# A nanobody against a strand and helix of a bacterial ATP-binding protein

A histidine near the end of the target's last helix supplies the only aromatic ring in this binding site. The rest of that helix and a neighbouring strand present mostly aliphatic side chains, bordered by aspartates and glutamates. The target is an ATP-binding protein from the Terrabacteria group, possibly a single domain of it, and the binder is a 123-residue nanobody.

Target sequence: MTTEASRMTRGKGPRVVVVGPCASGKTTLVENLKSVGVDARVSGQEHSAIRNLWQRLEPDVLIALDLDLETLRERRYPTWSAGLYDVQHRRLEEAFEAADVTIDTSETPEEDVLEVALAVIAHYRASSE

Starting nanobody: QVKLEESGGGSVQAGGSLRLSCAASGHSILDKSVGWFRQVPGKEREGVARIIVILSKTWYADSVRDRFTISQDNAKNTVYLQMNSLKLEDTAIYYCTLGEVSLGGGPSIGEVWGQGTQVTVSS

Predicted complex (target, then binder):
Amino acid sequence: MTTEASRMTRGKGPRVVVVGPCASGKTTLVENLKSVGVDARVSGQEHSAIRNLWQRLEPDVLIALDLDLETLRERRYPTWSAGLYDVQHRRLEEAFEAADVTIDTSETPEEDVLEVALAVIAHYRASSE
Amino acid sequence: QVKLEESGGGSVQAGGSLRLSCAASGHSILDKSVGWFRQVPGKEREGVARIIVILSKTWYADSVRDRFTISQDNAKNTVYLQMNSLKLEDTAIYYCTLGEVSLGGGPSIGEVWGQGTQVTVSS
């Protein structure tokens, strides 16, 4: 029941999955999306050696959040190594390739991140008609 | 494979206008930032303008603000740079680039670049 036809018959808002490295703002975006009635989920893909773990949530829309190491350190983890940063990005490679949008949160305020996410969701809804 | 093709460059007298086009193939521009950079030989590329296509939100370098306008035609998968009131210092090779969405108030350096189009402004 995960065929293209099954997706076309759902008729309600998309399942939105958010991926990204630690401190990228995934939880904040998901909570903001939920507050306006969107079925949104965080994926722990950055912690998984299984490159396509995010697919198990069966997203209709996949949103990737990115940030640079300097911003990650400023936001939450001052001693985060470059090695750990690189490992998380390798774990996210397939999700980033599949994402319907990738947003650089190092330079994008939270309200603008939400605005982009809502625009992508609106585009999906229009395309599903 | 994603490709960008710039066109519309040429020679114009100071005070004149040109319109550059950046046509993308192989990927939609909708979920991307599309930017224009320019380069004078012997100098580094500098950002000129950028648009976040899905939002139609724009950014301009201070040196071109109020003279240049970036716009989009999503049906043609194309971004435009309208350049008015051109000055001698606008002479450069102009490149378009396509990359991930960023609204940080600066140019977006993308992963894909066009071949460039020459703009020459003479007195």
């Amino acid at each position: 029941m995960t065929t293209e036809a099954s997706r076309m018959t759902r008729g309600k808002g998309p399942r939105v999955v958010v991926v990204g490295p630690c401190a990228s703002g995934k939880t904040t975006l998901v909570e903001n999306l939920k507050s306006v009635g969107v079925d949104a989920r965080v994926s722990g893909q950055e912690h998984s050696a299984i490159r396509n773990l995010w697919q198990r949530l069966e997203p209709d829309v996949l949103i990737a959040l990115d940030l640079d190491l300097e911003t990650l350190r400023e936001r939450r983890y001052p001693t985060w190594s470059a090695g750990l940063y690189d490992v998380q990005h390798r774990r996210l490679e397939e999700a980033f390739e599949a994402a319907d949008v990738t947003i650089d949160t190092s330079e994008t305020p939270e309200e603008d991140v939400l605005e982009v996410a809502l625009a992508v969701i609106a585009h999906y809804r229009a395309s599903s008609e | 494979q994603v490709k960008l093709e710039e066109s519309g460059g040429g020679s114009v007298q100071a005070g004149g206008s040109l319109r550059l086009s950046c046509a993308a193939s192989g990927h939609s521009i909708l979920d991307k930032s599309v930017g224009w950079f320019r380069q004078v030989p012997g100098k580094e590329r500098e950002g000129v303008a950028r648009i976040i296509v899905i939002l139609s939100k724009t950014w301009y370098a201070d040196s071109v603000r109020d003279r240049f306008t970036i716009s989009q035609d999503n049906a043609k998968n194309t971004v435009y740079l309208q350049m008015n009131s051109l000055k001698l210092e606008d002479t450069a090779i102009y490149y378009c680039t396509l990359g991930e969405v960023s609204l940080g108030g600066g140019p977006s350096i993308g992963e894909v670049w066009g071949q460039g189009t020459q703009v020459t402004v003479s007195s």

Every structure and outcome here comes from computation, and none from measurement. Residues are numbered sequentially along each chain, without an antibody numbering scheme.

At the start, Leu30 in the binder's CDR1 rests on that histidine, His123. CDR2 covers the helix, with Ile54 on target Ala119 and Val120, Leu55 on Glu115 and Val116, and Lys57 salt-bridged to Asp112 and Glu115. In CDR3, binder Val101 lies against the target's own Val101, Ile103 and Val116, while its backbone pairs with the strand at Thr102 and Asp104. Each round mutates the current lead, the best design so far.

## The helix face and the adjoining loop

In round 1, if you mutate binder Lys57 to Arg and Leu103 to Pro, predicted binding stays about level. Arginine keeps the salt bridges to target Asp112 and Glu115. Proline gives up a backbone hydrogen bond to target Thr108 and contact with Asp112, but stays against Thr108 and reaches Ile103 and Val116. These exchanges may roughly cancel, and neither mutation is kept.

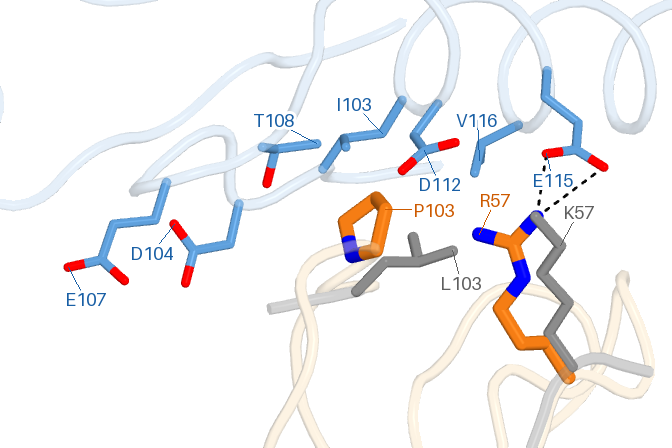
Binder Leu103 to Pro and Lys57 to Arg, with old side chains gray, new ones orange, and target residues, including Thr108, Asp112 and Glu115, blue. Here and below, any dashes link polar atoms that lie close in one sampled model; a bond that most other predictions lack is treated as absent in the text.

Round 2's variant, binder Leu55 to Tyr with Ser102 to Ala, is predicted to bind far more weakly than the current lead. Leu55 sits on target Glu115 and Val116, whereas Ser102 only grazes Asp104, Glu107 and Thr108. The variant cannot be placed reliably. A tyrosine ring may be too bulky against the helix, although the alanine could share the blame.

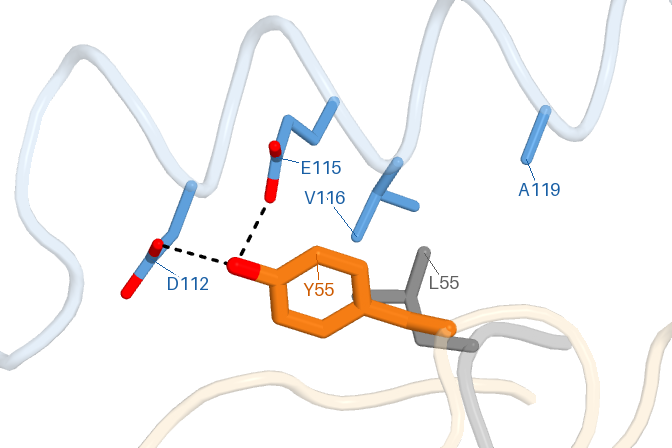
Binder Leu55 to Tyr beside target Asp112, Glu115, Val116 and Ala119.

## Where CDR3 meets the strand

Relative to the current lead, binder Val101 to Leu in round 3 greatly weakens the modelled association. Valine combines backbone pairing with packing between the target's strand and helix, and with leucine no dependable complex emerges. Leucine is just as nonpolar, but it is longer and branches further out, so shape probably matters here.

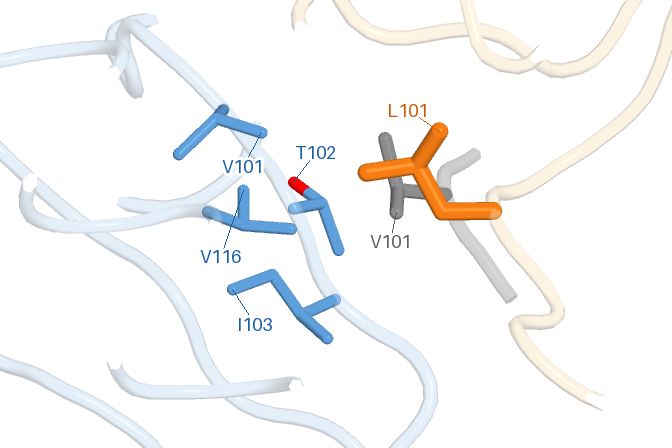
Binder Val101 to Leu among target Val101, Thr102, Ile103 and Val116.

In round 4, the predicted effect of binder Val101 to Ser is strongly unfavorable. Again the docking is uncertain. Serine could in principle make the same backbone bonds, but its small polar side chain would poorly replace valine against target Ile103 and Val116.

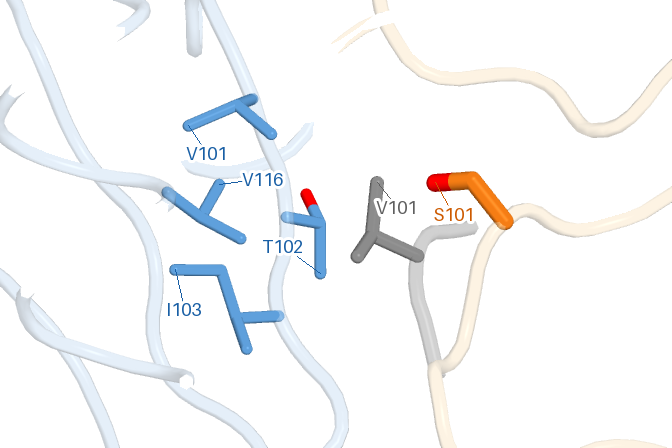
Binder Val101 to Ser, with target Val101, Thr102, Ile103 and Val116.

If you mutate binder Val101 to Gln and Ser102 to Asn, as round 5 does, predicted binding drops steeply. There is no trustworthy pose, and the mutations cannot be separated, but glutamine would bring a long polar chain to valine's nonpolar seat. Taken together, the substitutions suggest that position 101 needs a compact, hydrophobic, β-branched residue, the kind that also favors an extended backbone. The starting design remains the current lead.

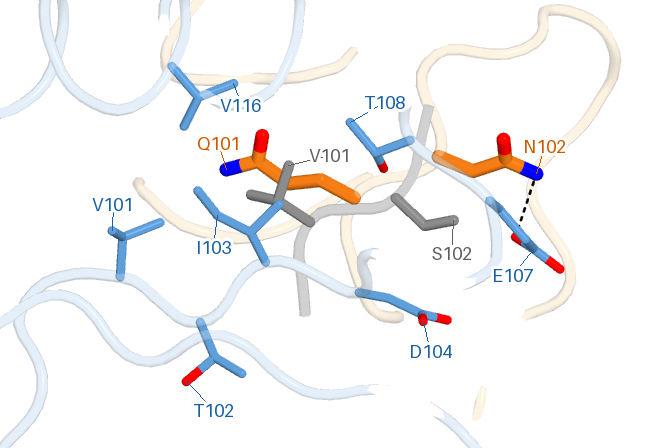
Binder Val101 to Gln and Ser102 to Asn near target Val101 through Asp104, Glu107 and Thr108.

## CDR2 and its surroundings

Round 6's variant, binder Leu55 to Ile with Gly105 to Pro, is a far stronger predicted binder than the current lead. Isoleucine covers the same target residues, Glu115 and Val116, and position 105 has no lasting target contact before or after. Elsewhere, binder Leu103 trades packing on Thr108 and Asp112 for a backbone pairing with Glu107, while binder Lys57 loses its bridge to Glu115 and settles against Asp112.

These contacts do not readily explain so large a gain. Proline may stiffen CDR3, or isoleucine may fit the helix better. Both mutations are carried forward.

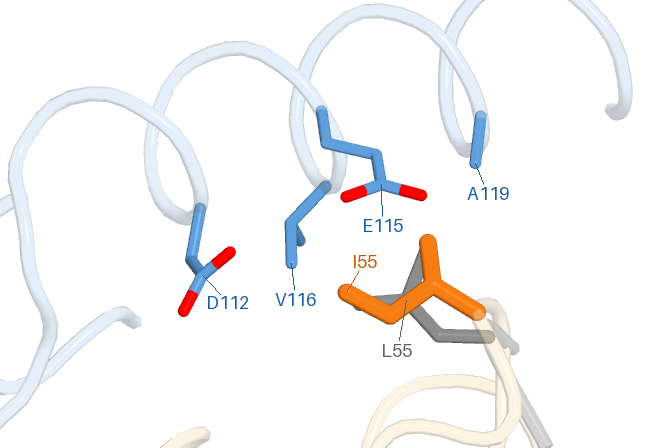
Binder Leu55 to Ile beside target Asp112, Glu115, Val116 and Ala119.

Compared with this new lead, binder Asp31 to Glu with Arg50 to Lys weakens the computed association in round 7. The longer glutamate lies against target Asp100 and Val101, which aspartate hardly reaches, and lysine fails to keep arginine's salt bridge to target Glu107. Either losing that bridge or bringing an acid closer to Asp100 could account for the decline.

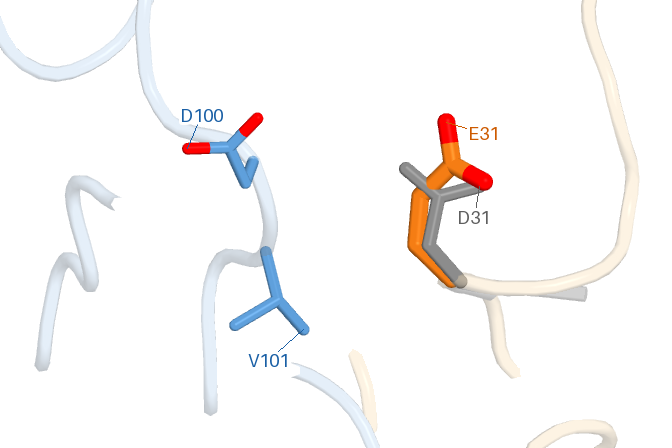
Binder Asp31 to Glu next to target Asp100 and Val101.

For binder Ile54 to Phe, in round 8, the expected effect on binding is highly unfavorable. Isoleucine covers target Ala119 and Val120, and the variant finds no convincing placement. Over a residue as small as alanine the binder can approach closely, perhaps leaving no room for a ring.

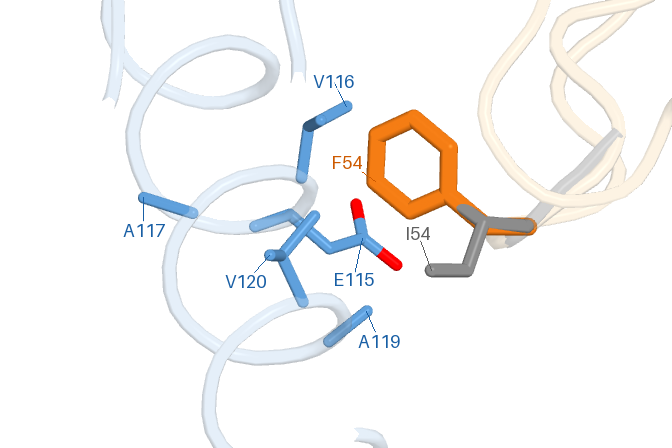
Binder Ile54 to Phe, laid onto the earlier design's pose, near target Val116, Ala119 and Val120.

If you change binder Lys57 to Leu in round 9, predicted binding falls sharply. Lysine both leans on target Asp112 and pairs with its charge. The variant's position is uncertain, but leucine cannot form a salt bridge, which probably makes it a poor neighbour for this acidic end of the helix.

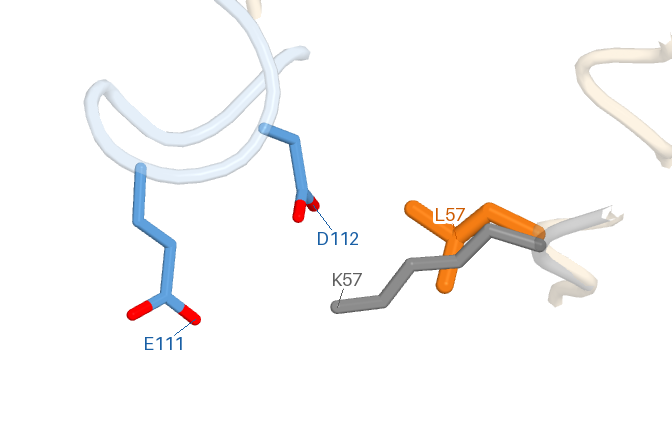
Binder Lys57 to Leu, superimposed on the earlier design's pose, with target Glu111 and Asp112.

The binder Ile52 to Phe variant of round 10 is modelled as a much weaker binder than the current lead. Isoleucine only brushes target Val116, and the variant gives no reliable contacts to inspect. A light contact need not mean spare room, and the ring may crowd the interface or the binder's own loops. The round 6 design stays in front.

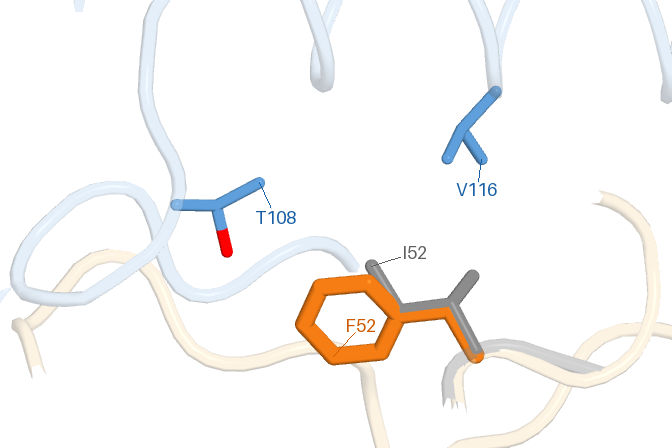
Binder Ile52 to Phe, overlaid on the earlier design's pose, with target Thr108 and Val116.

## The borders of the strand

Relative to the current lead, binder Glu100 to Pro strengthens the predicted association in round 11. Glutamate rests on target Thr102 but holds its negative charge near Asp66 and Asp104. Proline keeps the Thr102 contact without the charge, and binder Val101 gains a backbone hydrogen bond to target Thr108. Relief of repulsion is a likely explanation, though proline may also steady the backbone. The mutation is kept.

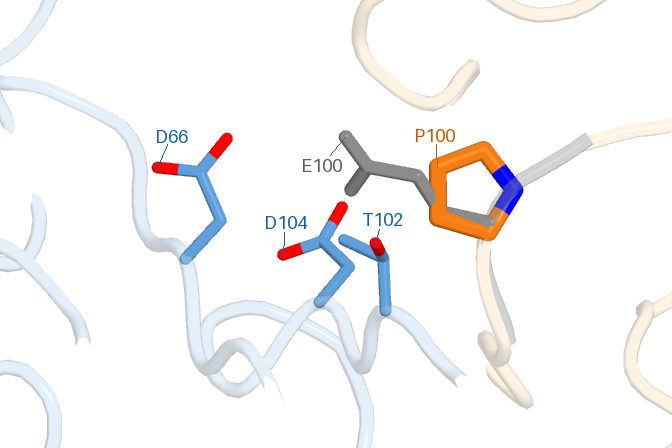
Binder Glu100 to Pro near target Asp66, Thr102 and Asp104.

In round 12, the computed effect of binder Asp31 to Phe with Gly106 to Ser is favorable. Where aspartate merely skims target Asp100 and Val101, phenylalanine lies against Val101, Val120 and His123, spanning strand and helix. Serine turns glycine's faint contact with target Glu107 into a hydrogen bond. The added nonpolar packing and the new bond could each contribute, and both mutations join the current lead.

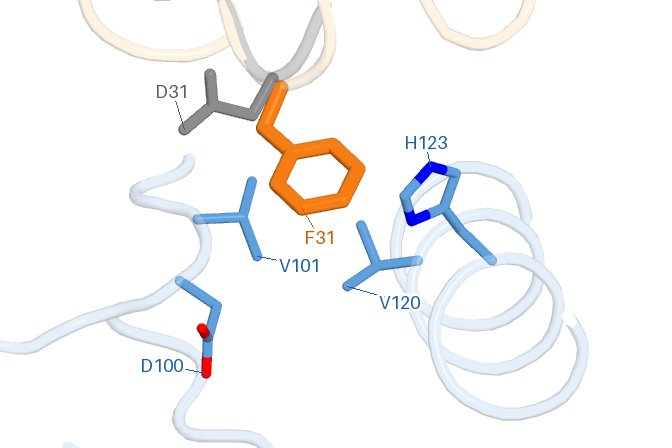
Binder Asp31 to Phe with target Asp100, Val101, Val120 and His123.

## The acidic loop and the ends of the helix

If you mutate binder Lys57 to Ser and Leu103 to Val, as in round 13, predicted binding goes down. Serine has no stable target contact, so the Asp112 salt bridge disappears. Valine touches target Thr108 and Asp112 but lacks leucine's backbone pairing with Glu107.

Binder Ile52 also comes off Val116, against which it now sits in the current lead, and the hydrogen bonds from binder Val101 to Thr108 and binder Ser106 to Glu107 are lost. The result fits a need for positive charge at 57, though valine may contribute by shifting CDR3.

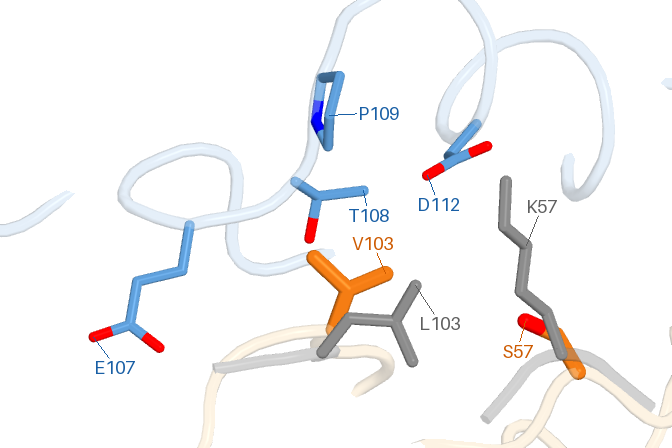
Binder Leu103 to Val and Lys57 to Ser near target Glu107, Thr108, Pro109 and Asp112.

Round 14's variant, binder Leu30 to Phe, is predicted to bind about as well as the current lead. Either side chain rests on target His123, and the neighbouring binder Phe31 loses its contact with target Val101. The larger ring appears to bring no net benefit, so leucine stays.

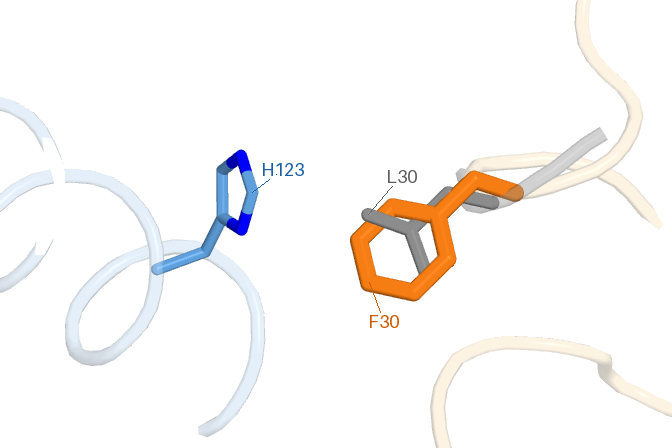
Binder Leu30 to Phe beside target His123.

Against the current lead, binder Gly104 to Thr in round 15 leaves the modelled association essentially unchanged. Glycine has only slight contact with target Glu107, whereas threonine hydrogen-bonds to its backbone and side chain. Binder Ser102 and Leu103 also gain packing on Glu107 and Pro109, respectively. However, binder Ile52 leaves Val116, and binder Val101 and Ser106 lose their bonds to Thr108 and Glu107. The new contacts seem only to offset the lost ones, and glycine is retained.

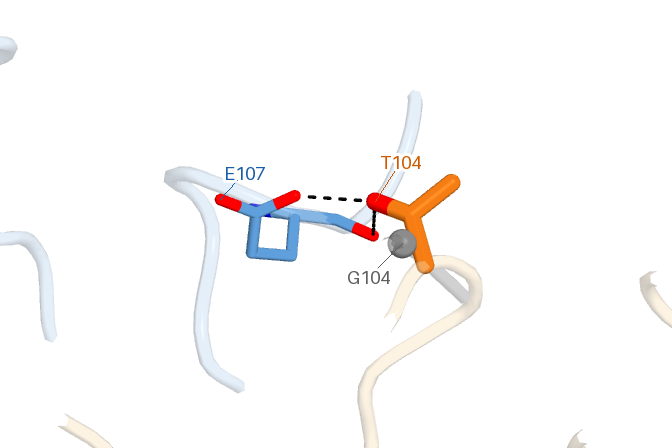
Binder Gly104 to Thr beside target Glu107.

## The whole interface

The best design is the one from round 12, which carries Asp31 to Phe, Leu55 to Ile, Glu100 to Pro, Gly105 to Pro and Gly106 to Ser. Its interface is modelled with confidence, and it is predicted to bind far better than the starting nanobody.

Final nanobody: QVKLEESGGGSVQAGGSLRLSCAASGHSILFKSVGWFRQVPGKEREGVARIIVIISKTWYADSVRDRFTISQDNAKNTVYLQMNSLKLEDTAIYYCTLGPVSLGPSPSIGEVWGQGTQVTVSS

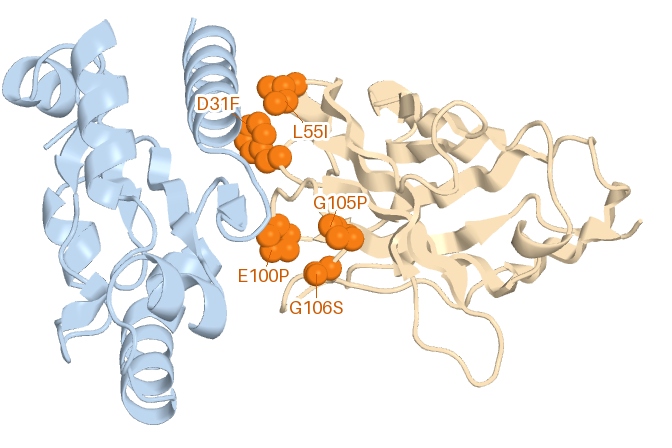
The final complex, with the target pale blue, the binder pale orange, and side chains that differ from the start as orange spheres.

The predictions favor a binder that pairs with the target's strand through a valine at 101 and covers the helix with aliphatic side chains, here isoleucines at 52, 54 and 55. They disfavor longer or polar replacements at 101 and aromatic rings at 52, 54 and probably 55. Rings are accommodated near target His123, where binder Phe31 belongs to a favorable pair of mutations and position 30 takes leucine or phenylalanine.

Around the acidic border, the predictions favor lysine or arginine at binder position 57, facing Asp112, and an uncharged proline over glutamate at 100. Arg50, Pro105 and Ser106 also look worth keeping, though none is tested alone. Acidic side chains near the target's carboxylates appear best avoided, and an extra hydrogen bond offers little predicted gain if it displaces contacts elsewhere.